Mutations in a minibinder against an enterococcal acetyltransferase

The binder covers a surface where aromatic and aliphatic side chains on the target's strands and loops are bordered by acidic and polar residues. The target is [ribosomal protein bS18]-alanine N-acetyltransferase from Enterococcus. All structures and outcomes here are computed from models of the interface, not measured.

Target: MKITSKHFFETTALATELHQVAENSYTYGSPWTVDQFIADIRNEQSEYLILEKAHIAGFLGYHQFLDEMEIFNLVVHTDEKHQGLGATLLKELFRVAEEDQMSQILLEVRVSNFSAQNLYLSHGFEIIARRKNYYQAPVEDALIMIKKVRPTLVK

Starting binder, 65 residues: MRIPLMFERYSPEEIEEKYIALARLLLELGKLSREEVEEFFRRAIRVMRKYYGEDYSFDFDPSKL

This is the structural model for those sequences.
């Protein structure tokens, strides 16, 4: 089992597989179409942590820009759940954030997604806001969560 | 003092092109609404000021997205 990046995959093939994993794993199916995954994969500010076994067992998609990261997808394949793979992906993101001198990591999560909220809370995220009707299909509020990364400072 | 890699690798002008490209993507993904574009750029400028100084400014017409 290894964590790789988007750069080891053909874009359309990767987008198709990520979409399939998300479709089968999120409560309401994939939030993005295959074409939206393609567009995101092609953007140079988008990065992916991809957990591979015989197939993609999970992935974390994020944007890294300026001194901030934003998580857009954290997905564990249905057959791989309850093995701590979500936490494994988050811890790798934290290592990258420290290496790249990021100030903070942001995310949105459905207010009804208590499992994801608890995962983030237990890894140092805190709720800072609520966005009304942020999600569609079905319509639902989002919680905005932040984790501050400790920068190296010289006094 | 260590700074984020983007500020070491790219000129301010290159970074400006990148946050324009990111805004376009976020609009396409439904993660940014048209009414939020101006705040998106204000936040980006605020961060740029942390690294380039308080006199940093960026003149961008959001209607061109």
């Amino acid at each position: 089992m290894k964590i790789t990046s988007k750069h080891f995959f053909e874009t359309t093939a990767l987008a198709t597989e990520l979409h399939q994993v998300a479709e089968n794993s999120y409560t309401y199916g994939s939030p993005w179409t295959v074409d939206q995954f393609i567009a995101d994969i092609r953007n140079e500010q988008s990065e992916y942590l991809i957990l591979e076994k015989a197939h993609i067992a999970g992935f974390l998609g994020y944007h890294q820009f300026l001194d901030e990261m934003e998580i857009f997808n954290l997905v564990v394949h249905t057959d791989e759940k309850h093995q701590g793979l979500g936490a494994t992906l988050l811890k790798e993101l934290f290592r990258v954030a420290e290496e790249d001198q990021m100030s903070q990591i942001l995310l949105e999560v459905r207010v009804s997604n208590f499992s994801a909220q608890n995962l983030y809370l237990s890894h140092g995220f805190e709720i800072i806001a609520r966005r009304k009707n942020y999600y569609q299909a079905p319509v639902e509020d989002a919680l905005i969560m932040i984790k501050k990364v400790r920068p190296t400072l010289v006094k | 003092m260590r700074i984020p890699l983007m500020f070491e690798r790219y000129s301010p002008e290159e970074i400006e092109e990148k946050y324009i490209a990111l805004a376009r993507l976020l609009l396409e993904l439904g993660k940014l609404s048209r009414e939020e574009v101006e705040e998106f750029f204000r936040r980006a400028i605020r961060v740029m000021r942390k690294y380039y100084g308080e006199d940093y400014s960026f003149d961008f017409d959001p209607s061109k997205l």

Each trial mutates the binder and is compared with the parent sequence, the best design up to that point.

Trial 1. E28D and K31L alter E28, hydrogen-bonded to target Q36 through a backbone contact, and K31, which lies against target F72 and hydrogen-bonds to Y134. The predicted effect is negative. The binder sits differently, and neither new residue keeps steady contact, perhaps because aspartate is shorter and leucine's side chain cannot hydrogen-bond.

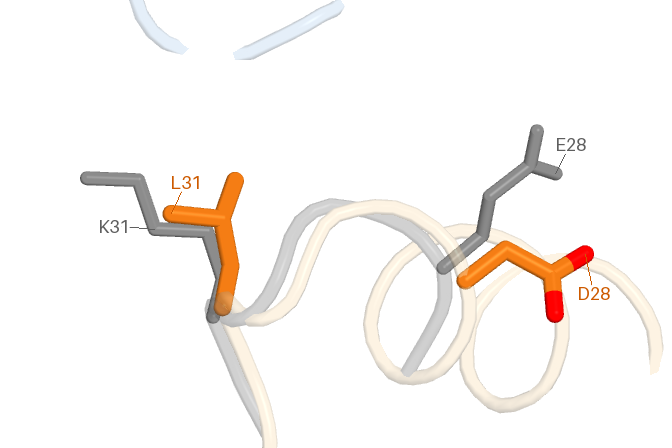
K31L and E28D, with the old binder overlaid on the new pose, old side chains gray and new ones orange; no target residue (otherwise blue) is near enough to draw. These views use one predicted model apiece and draw its polar contacts as dashes; the discussion ignores those that don't recur across predictions.

Trial 2. P4S, L25V, L26A and E36D replace residues touching, respectively, target D67/Q101/M102, A39/D40/N43, F72 and R131, the last through a salt bridge. The variant scores far below the parent sequence. No reliable pose emerges; trimming both leucines may remove too much packing surface.

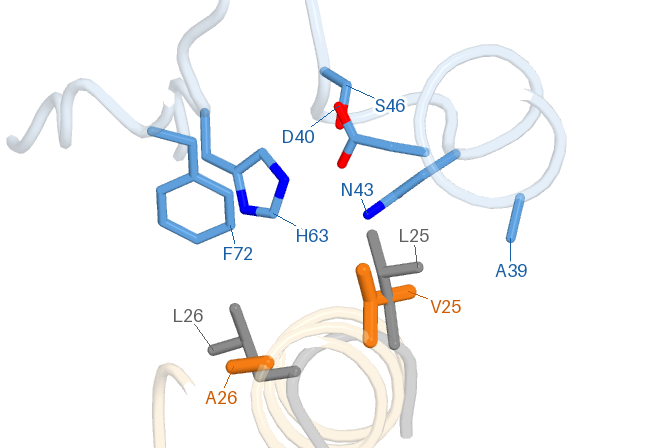
L25V and L26A near target A39, D40, N43, H63 and F72.

Trial 3. A21L, L22E, L26R and K50L are combined. A21 grazes target N43, L22 rests on target H63 and F65, L26 meets target F72, and K50 pairs with target D67. A much weaker binder is expected. Its placement is uncertain, plausibly because charges replace leucines facing aromatic rings.

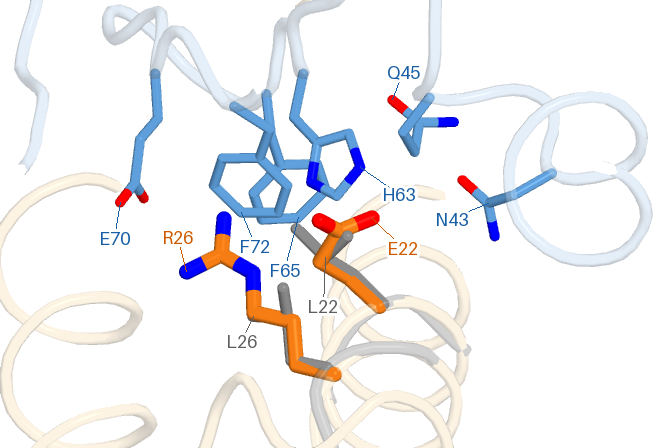
L22E and L26R, overlaid on the earlier pose, near target H63, F65, E70 and F72.

Trial 4. L5I changes a residue that brushes target D100, and L22A shortens the side chain on target H63 and F65. The pair scores below the parent sequence. The model settles on no dependable pose, and alanine may be too small to cover those rings.

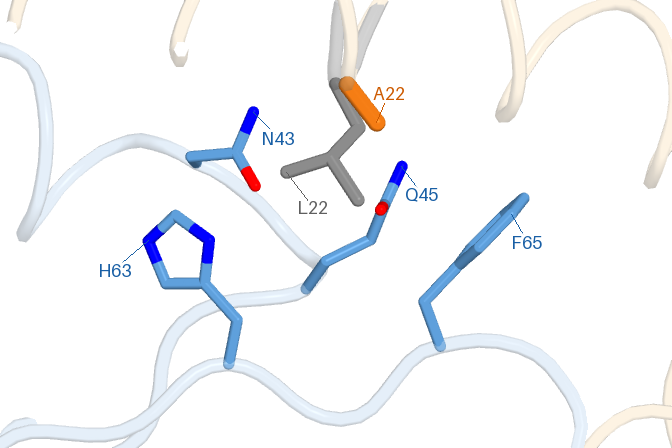
L22A beside target N43, Q45, H63 and F65.

Trial 5. L22W and Y51W place tryptophans where L22 contacts target H63 and F65 and Y51 hydrogen-bonds to target D67. The predicted effect is strongly negative. The binding position is unresolved; either bulky ring might fit poorly.

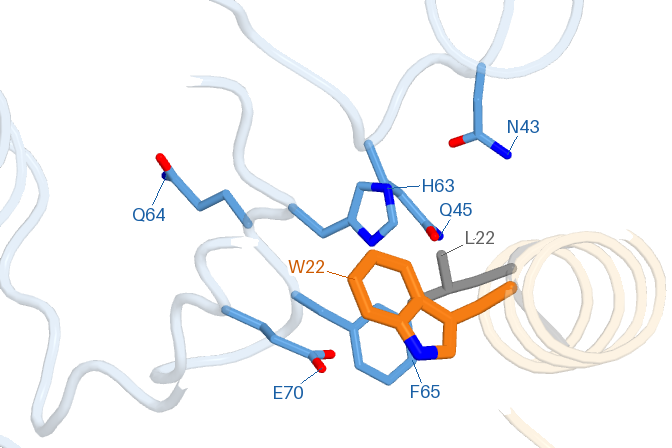
L22W near target Q45, H63, F65 and E70.

Trial 6. L29I and K31E affect L29, nestled against target W32, Q36 and D40, and K31, on target F72 and Y134. This variant is expected to bind more weakly. In a different pose, I29 only skims target Q101 and E31 has no stable partner, suggesting that the original pair helps anchor this end.

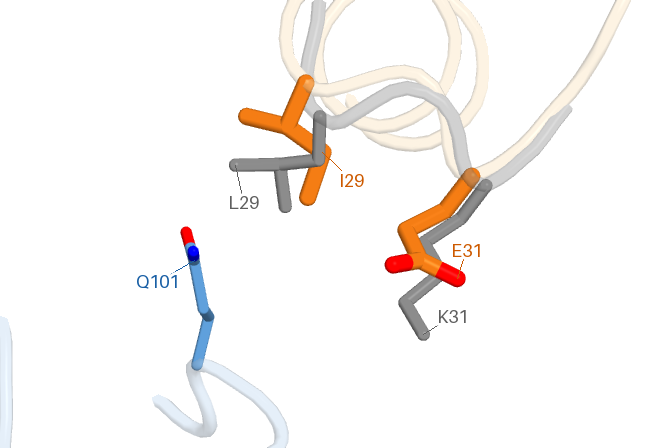
L29I and K31E near target Q101, with the old binder overlaid on the new pose.

Trial 7. Y19F removes a hydroxyl from a ring on target F65, and A44F enlarges a residue that scarcely reaches target L66. The predicted effect is positive, and both mutations are carried forward. F19 keeps its contact, F44 covers target F65 and L66, and binder I15 also reaches F65. Fuller burial of this hydrophobic patch probably helps.

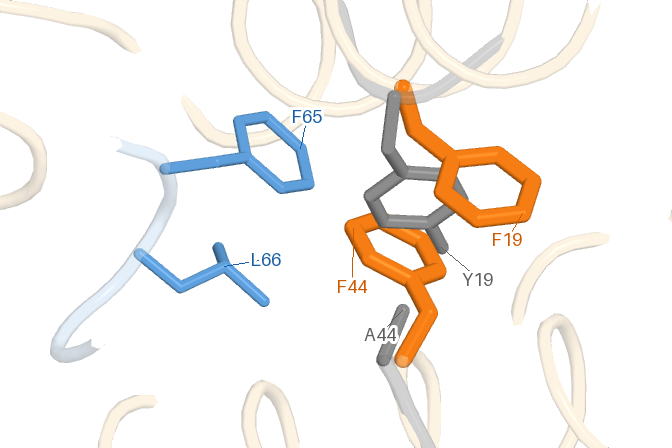
A44F and Y19F at target F65 and L66.

Trial 8. M1L, I3F, L26E and K31A are applied together. M1 contacts target L153, I3 grazes target Q101 and L153, L26 grazes target H63, and K31 now bonds to target E108 and Y134. The result scores below the parent sequence. F3 gains contacts with target L66, D67, D100 and L153, and E26 hydrogen-bonds to target H63. Those gains may be outweighed by losing the lysine's bonds and placing E26 near the like-charged target E70.

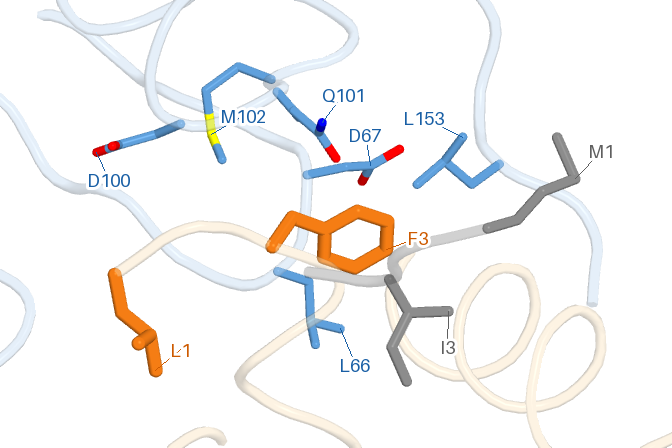
I3F and M1L near target L66, D67, D100 and L153, with the old binder overlaid on the new pose.

Trial 9. M6P, L22Y, L25I and K31R alter contacts with, respectively, target F65/L66, H63/F65, A39/D40/N43 and E108/Y134. Predicted binding is far weaker. No trustworthy pose is found. Proline could distort the first helix, though its effect is not isolated.

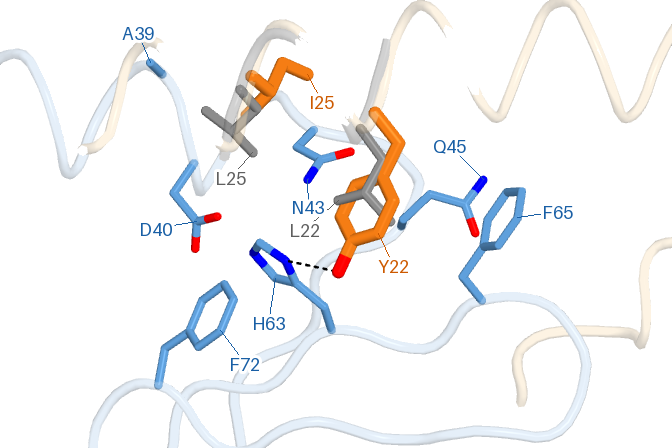
L22Y and L25I near target D40, N43, H63 and F65.

Trial 10. F19Y restores the tyrosine on target F65, while L22F replaces the leucine on target H63 and F65. The predicted effect is negative. Both rings contact F65, and F22 keeps H63 and adds target Q45, which binder K18 loses. These contacts do not explain the decline.

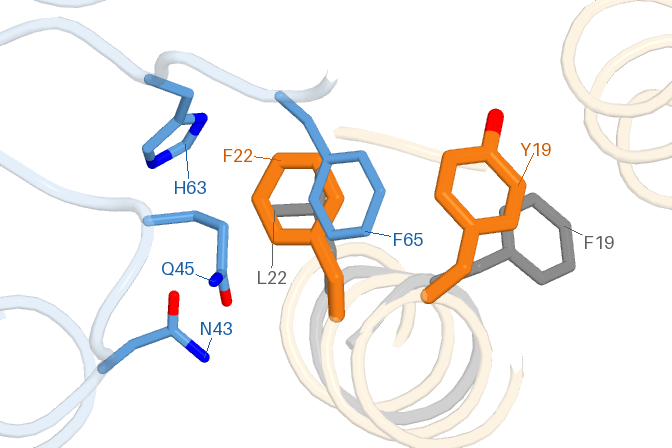
L22F and F19Y near target Q45, H63 and F65.

Trial 11. L22Y, again at target H63 and F65, accompanies F41L, K50E and Y52K. K50 just reaches target T152, while F41 and Y52 have no steady partner. The variant scores above the parent sequence and replaces it. Y22 lies against target Q45, H63 and F65 and hydrogen-bonds to H63, which may offset E50's proximity to the acidic target D67. L41 and K52 make no lasting contact. Trial 9 also contained Y22, so the accompanying mutations matter.

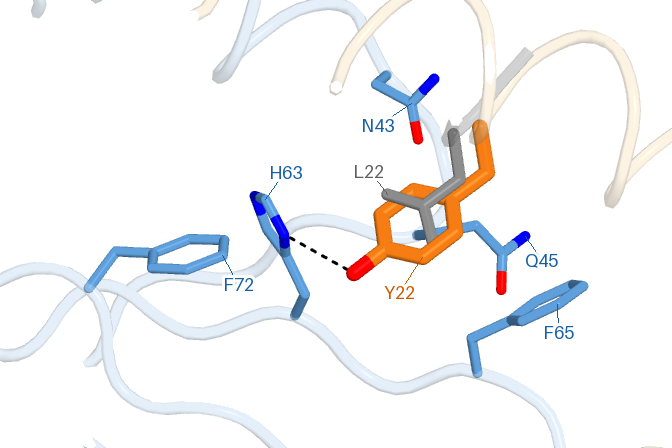
L22Y among target N43, Q45, H63, F65 and F72.

Trial 12. K18V and R43H change K18, salt-bridged to target E44, and R43, marginally touching target E68. A weaker binder is expected. V18 contacts target Q45 and F65, H43 remains marginal, and binder L5 loses a backbone hydrogen bond to target D100. The added packing may not repay the lost bonds.

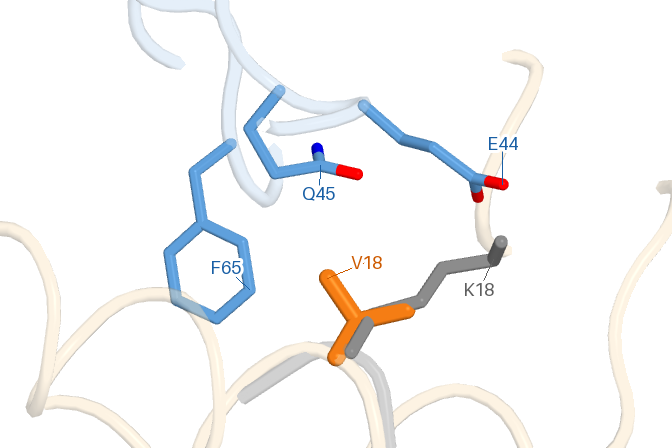
K18V beside target E44, Q45 and F65.

Trial 13. R2E and I3T modify residues that touch target Q101, firmly and lightly respectively. This pair scores below the parent sequence. E2 forms a salt bridge with target R150 and T3 still grazes Q101, but binder L5 and Y51 let go of target D100 and D67, possibly a greater cost.

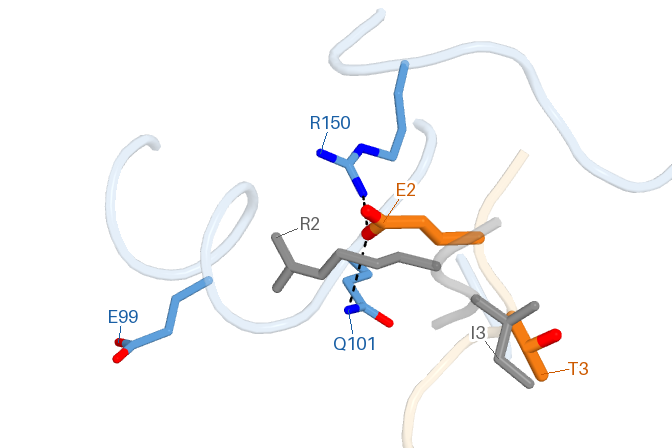
R2E and I3T near target E99, Q101 and R150.

Trial 14. R2H, F44L, V47I and M48I are combined. R2 touches target Q101, F44 covers target F65 and L66, and V47 and, faintly, M48 meet that same L66. The predicted effect is negative. The pose shifts, H2 moves to target L153, L44 keeps only F65, and both isoleucines disengage. The third helix's lost hold on L66 is a likely contributor.

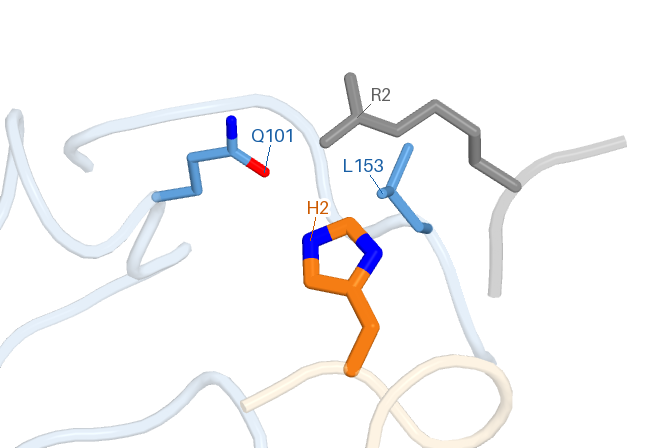
R2H near target Q101 and L153, with the old binder overlaid on the new pose.

Trial 15. F7E and F44I replace phenylalanines on target L66, the second of which also covers target F65. The variant scores far below the parent sequence. The binder shifts, E7 makes no steady contact, and I44 retains only F65. Neither a charged nor a smaller side chain seems to substitute for the rings around L66.

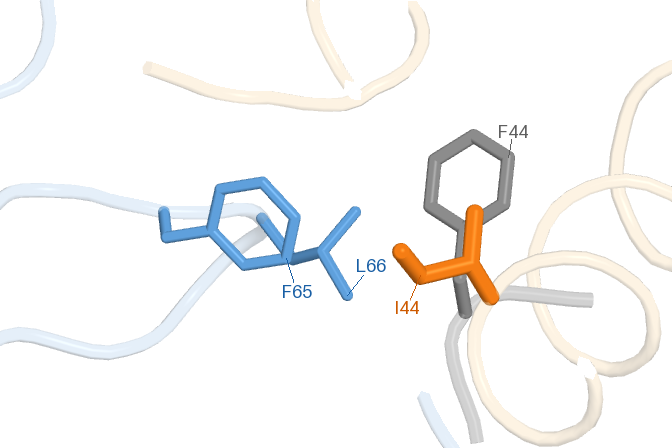
F44I beside target F65 and L66.

Trial 16. R2S shortens the residue on target Q101, and L29F enlarges the one on target W32 and Q36. Much weaker binding is expected. F29 keeps both partners and S2 meets target D100, but the pose moves. As in trials 14 and 15, binder P4, L5 and M6 lose their contacts with target D67, D100 and F65, respectively, which may account for part of the decline.

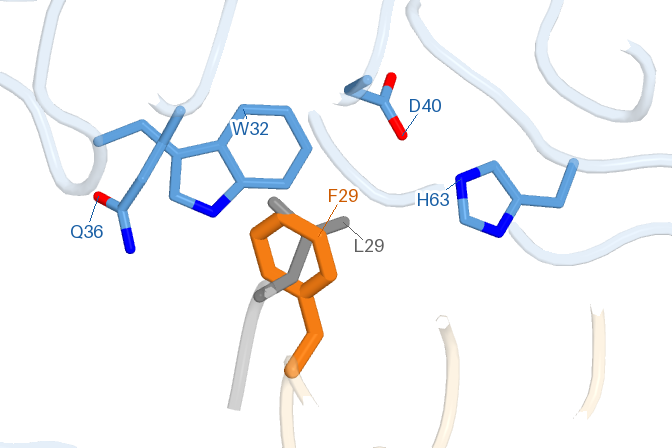
L29F near target W32, Q36, D40 and H63.

Trial 17. S33D and E36G change residues that have no steady target contact in the parent sequence. The predicted effect is positive, and both are retained. Neither new residue engages the target; binder F40 gains target F65, while binder Y51 leaves target D67. The contacts give no clear explanation, though the loop and the start of the third helix may settle differently.

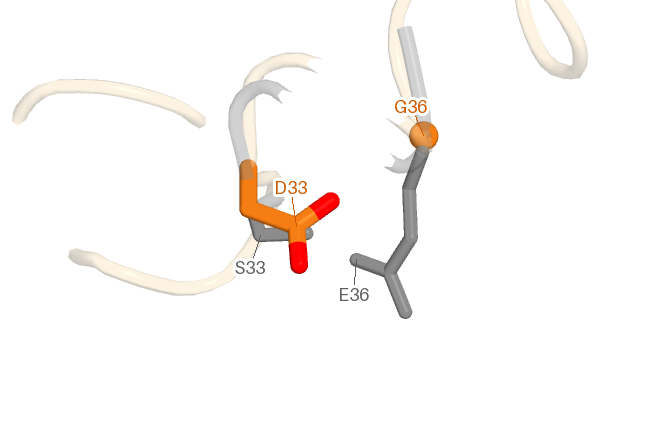
E36G and S33D, with no target residue near enough to draw.

The best design is that of trial 17, carrying Y19F, L22Y, S33D, E36G, F41L, A44F, K50E and Y52K. It scores far above the starting binder, and its interface is predicted with confidence.

Final binder: MRIPLMFERYSPEEIEEKFIAYARLLLELGKLDREGVEEFLRRFIRVMREYKGEDYSFDFDPSKL

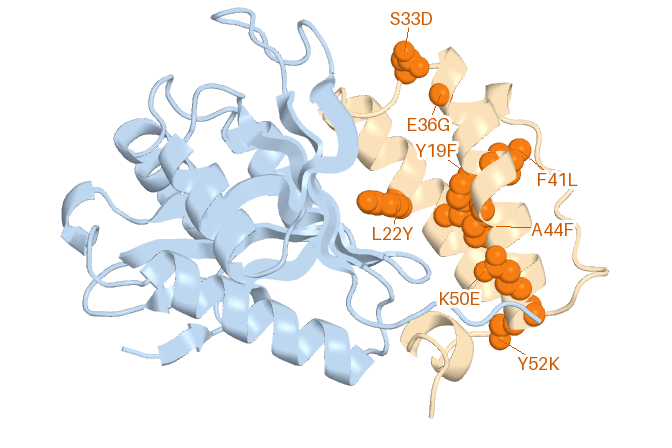
The final complex, with the target pale blue, the binder pale orange and the mutated side chains as orange spheres.

The predictions favor a hydrophobic cluster around target F65 and L66, supplied by binder M6, F7, F19, F40, F44 and V47. Next to it, binder Y22 combines ring packing with a hydrogen bond to target H63. Leucines at binder positions 25, 26 and 29 suit target A39/D40/N43, F72 and W32/Q36, respectively. At the rim, long basic side chains are favored: binder K18 for target E44, R43 for target D67 and E68, and K31 for target F72 and Y134. The better designs also keep binder L5's backbone bond to target D100.

Because every trial combines mutations, single-position preferences remain inferences. The predictions argue against charges at binder positions 7, 22 and 26, alanine or tryptophan at 22, aliphatic replacements for F44, and substitutions of L25, L29 or K31. They also disfavor new contacts gained at the cost of shifting the binder's N-terminal segment.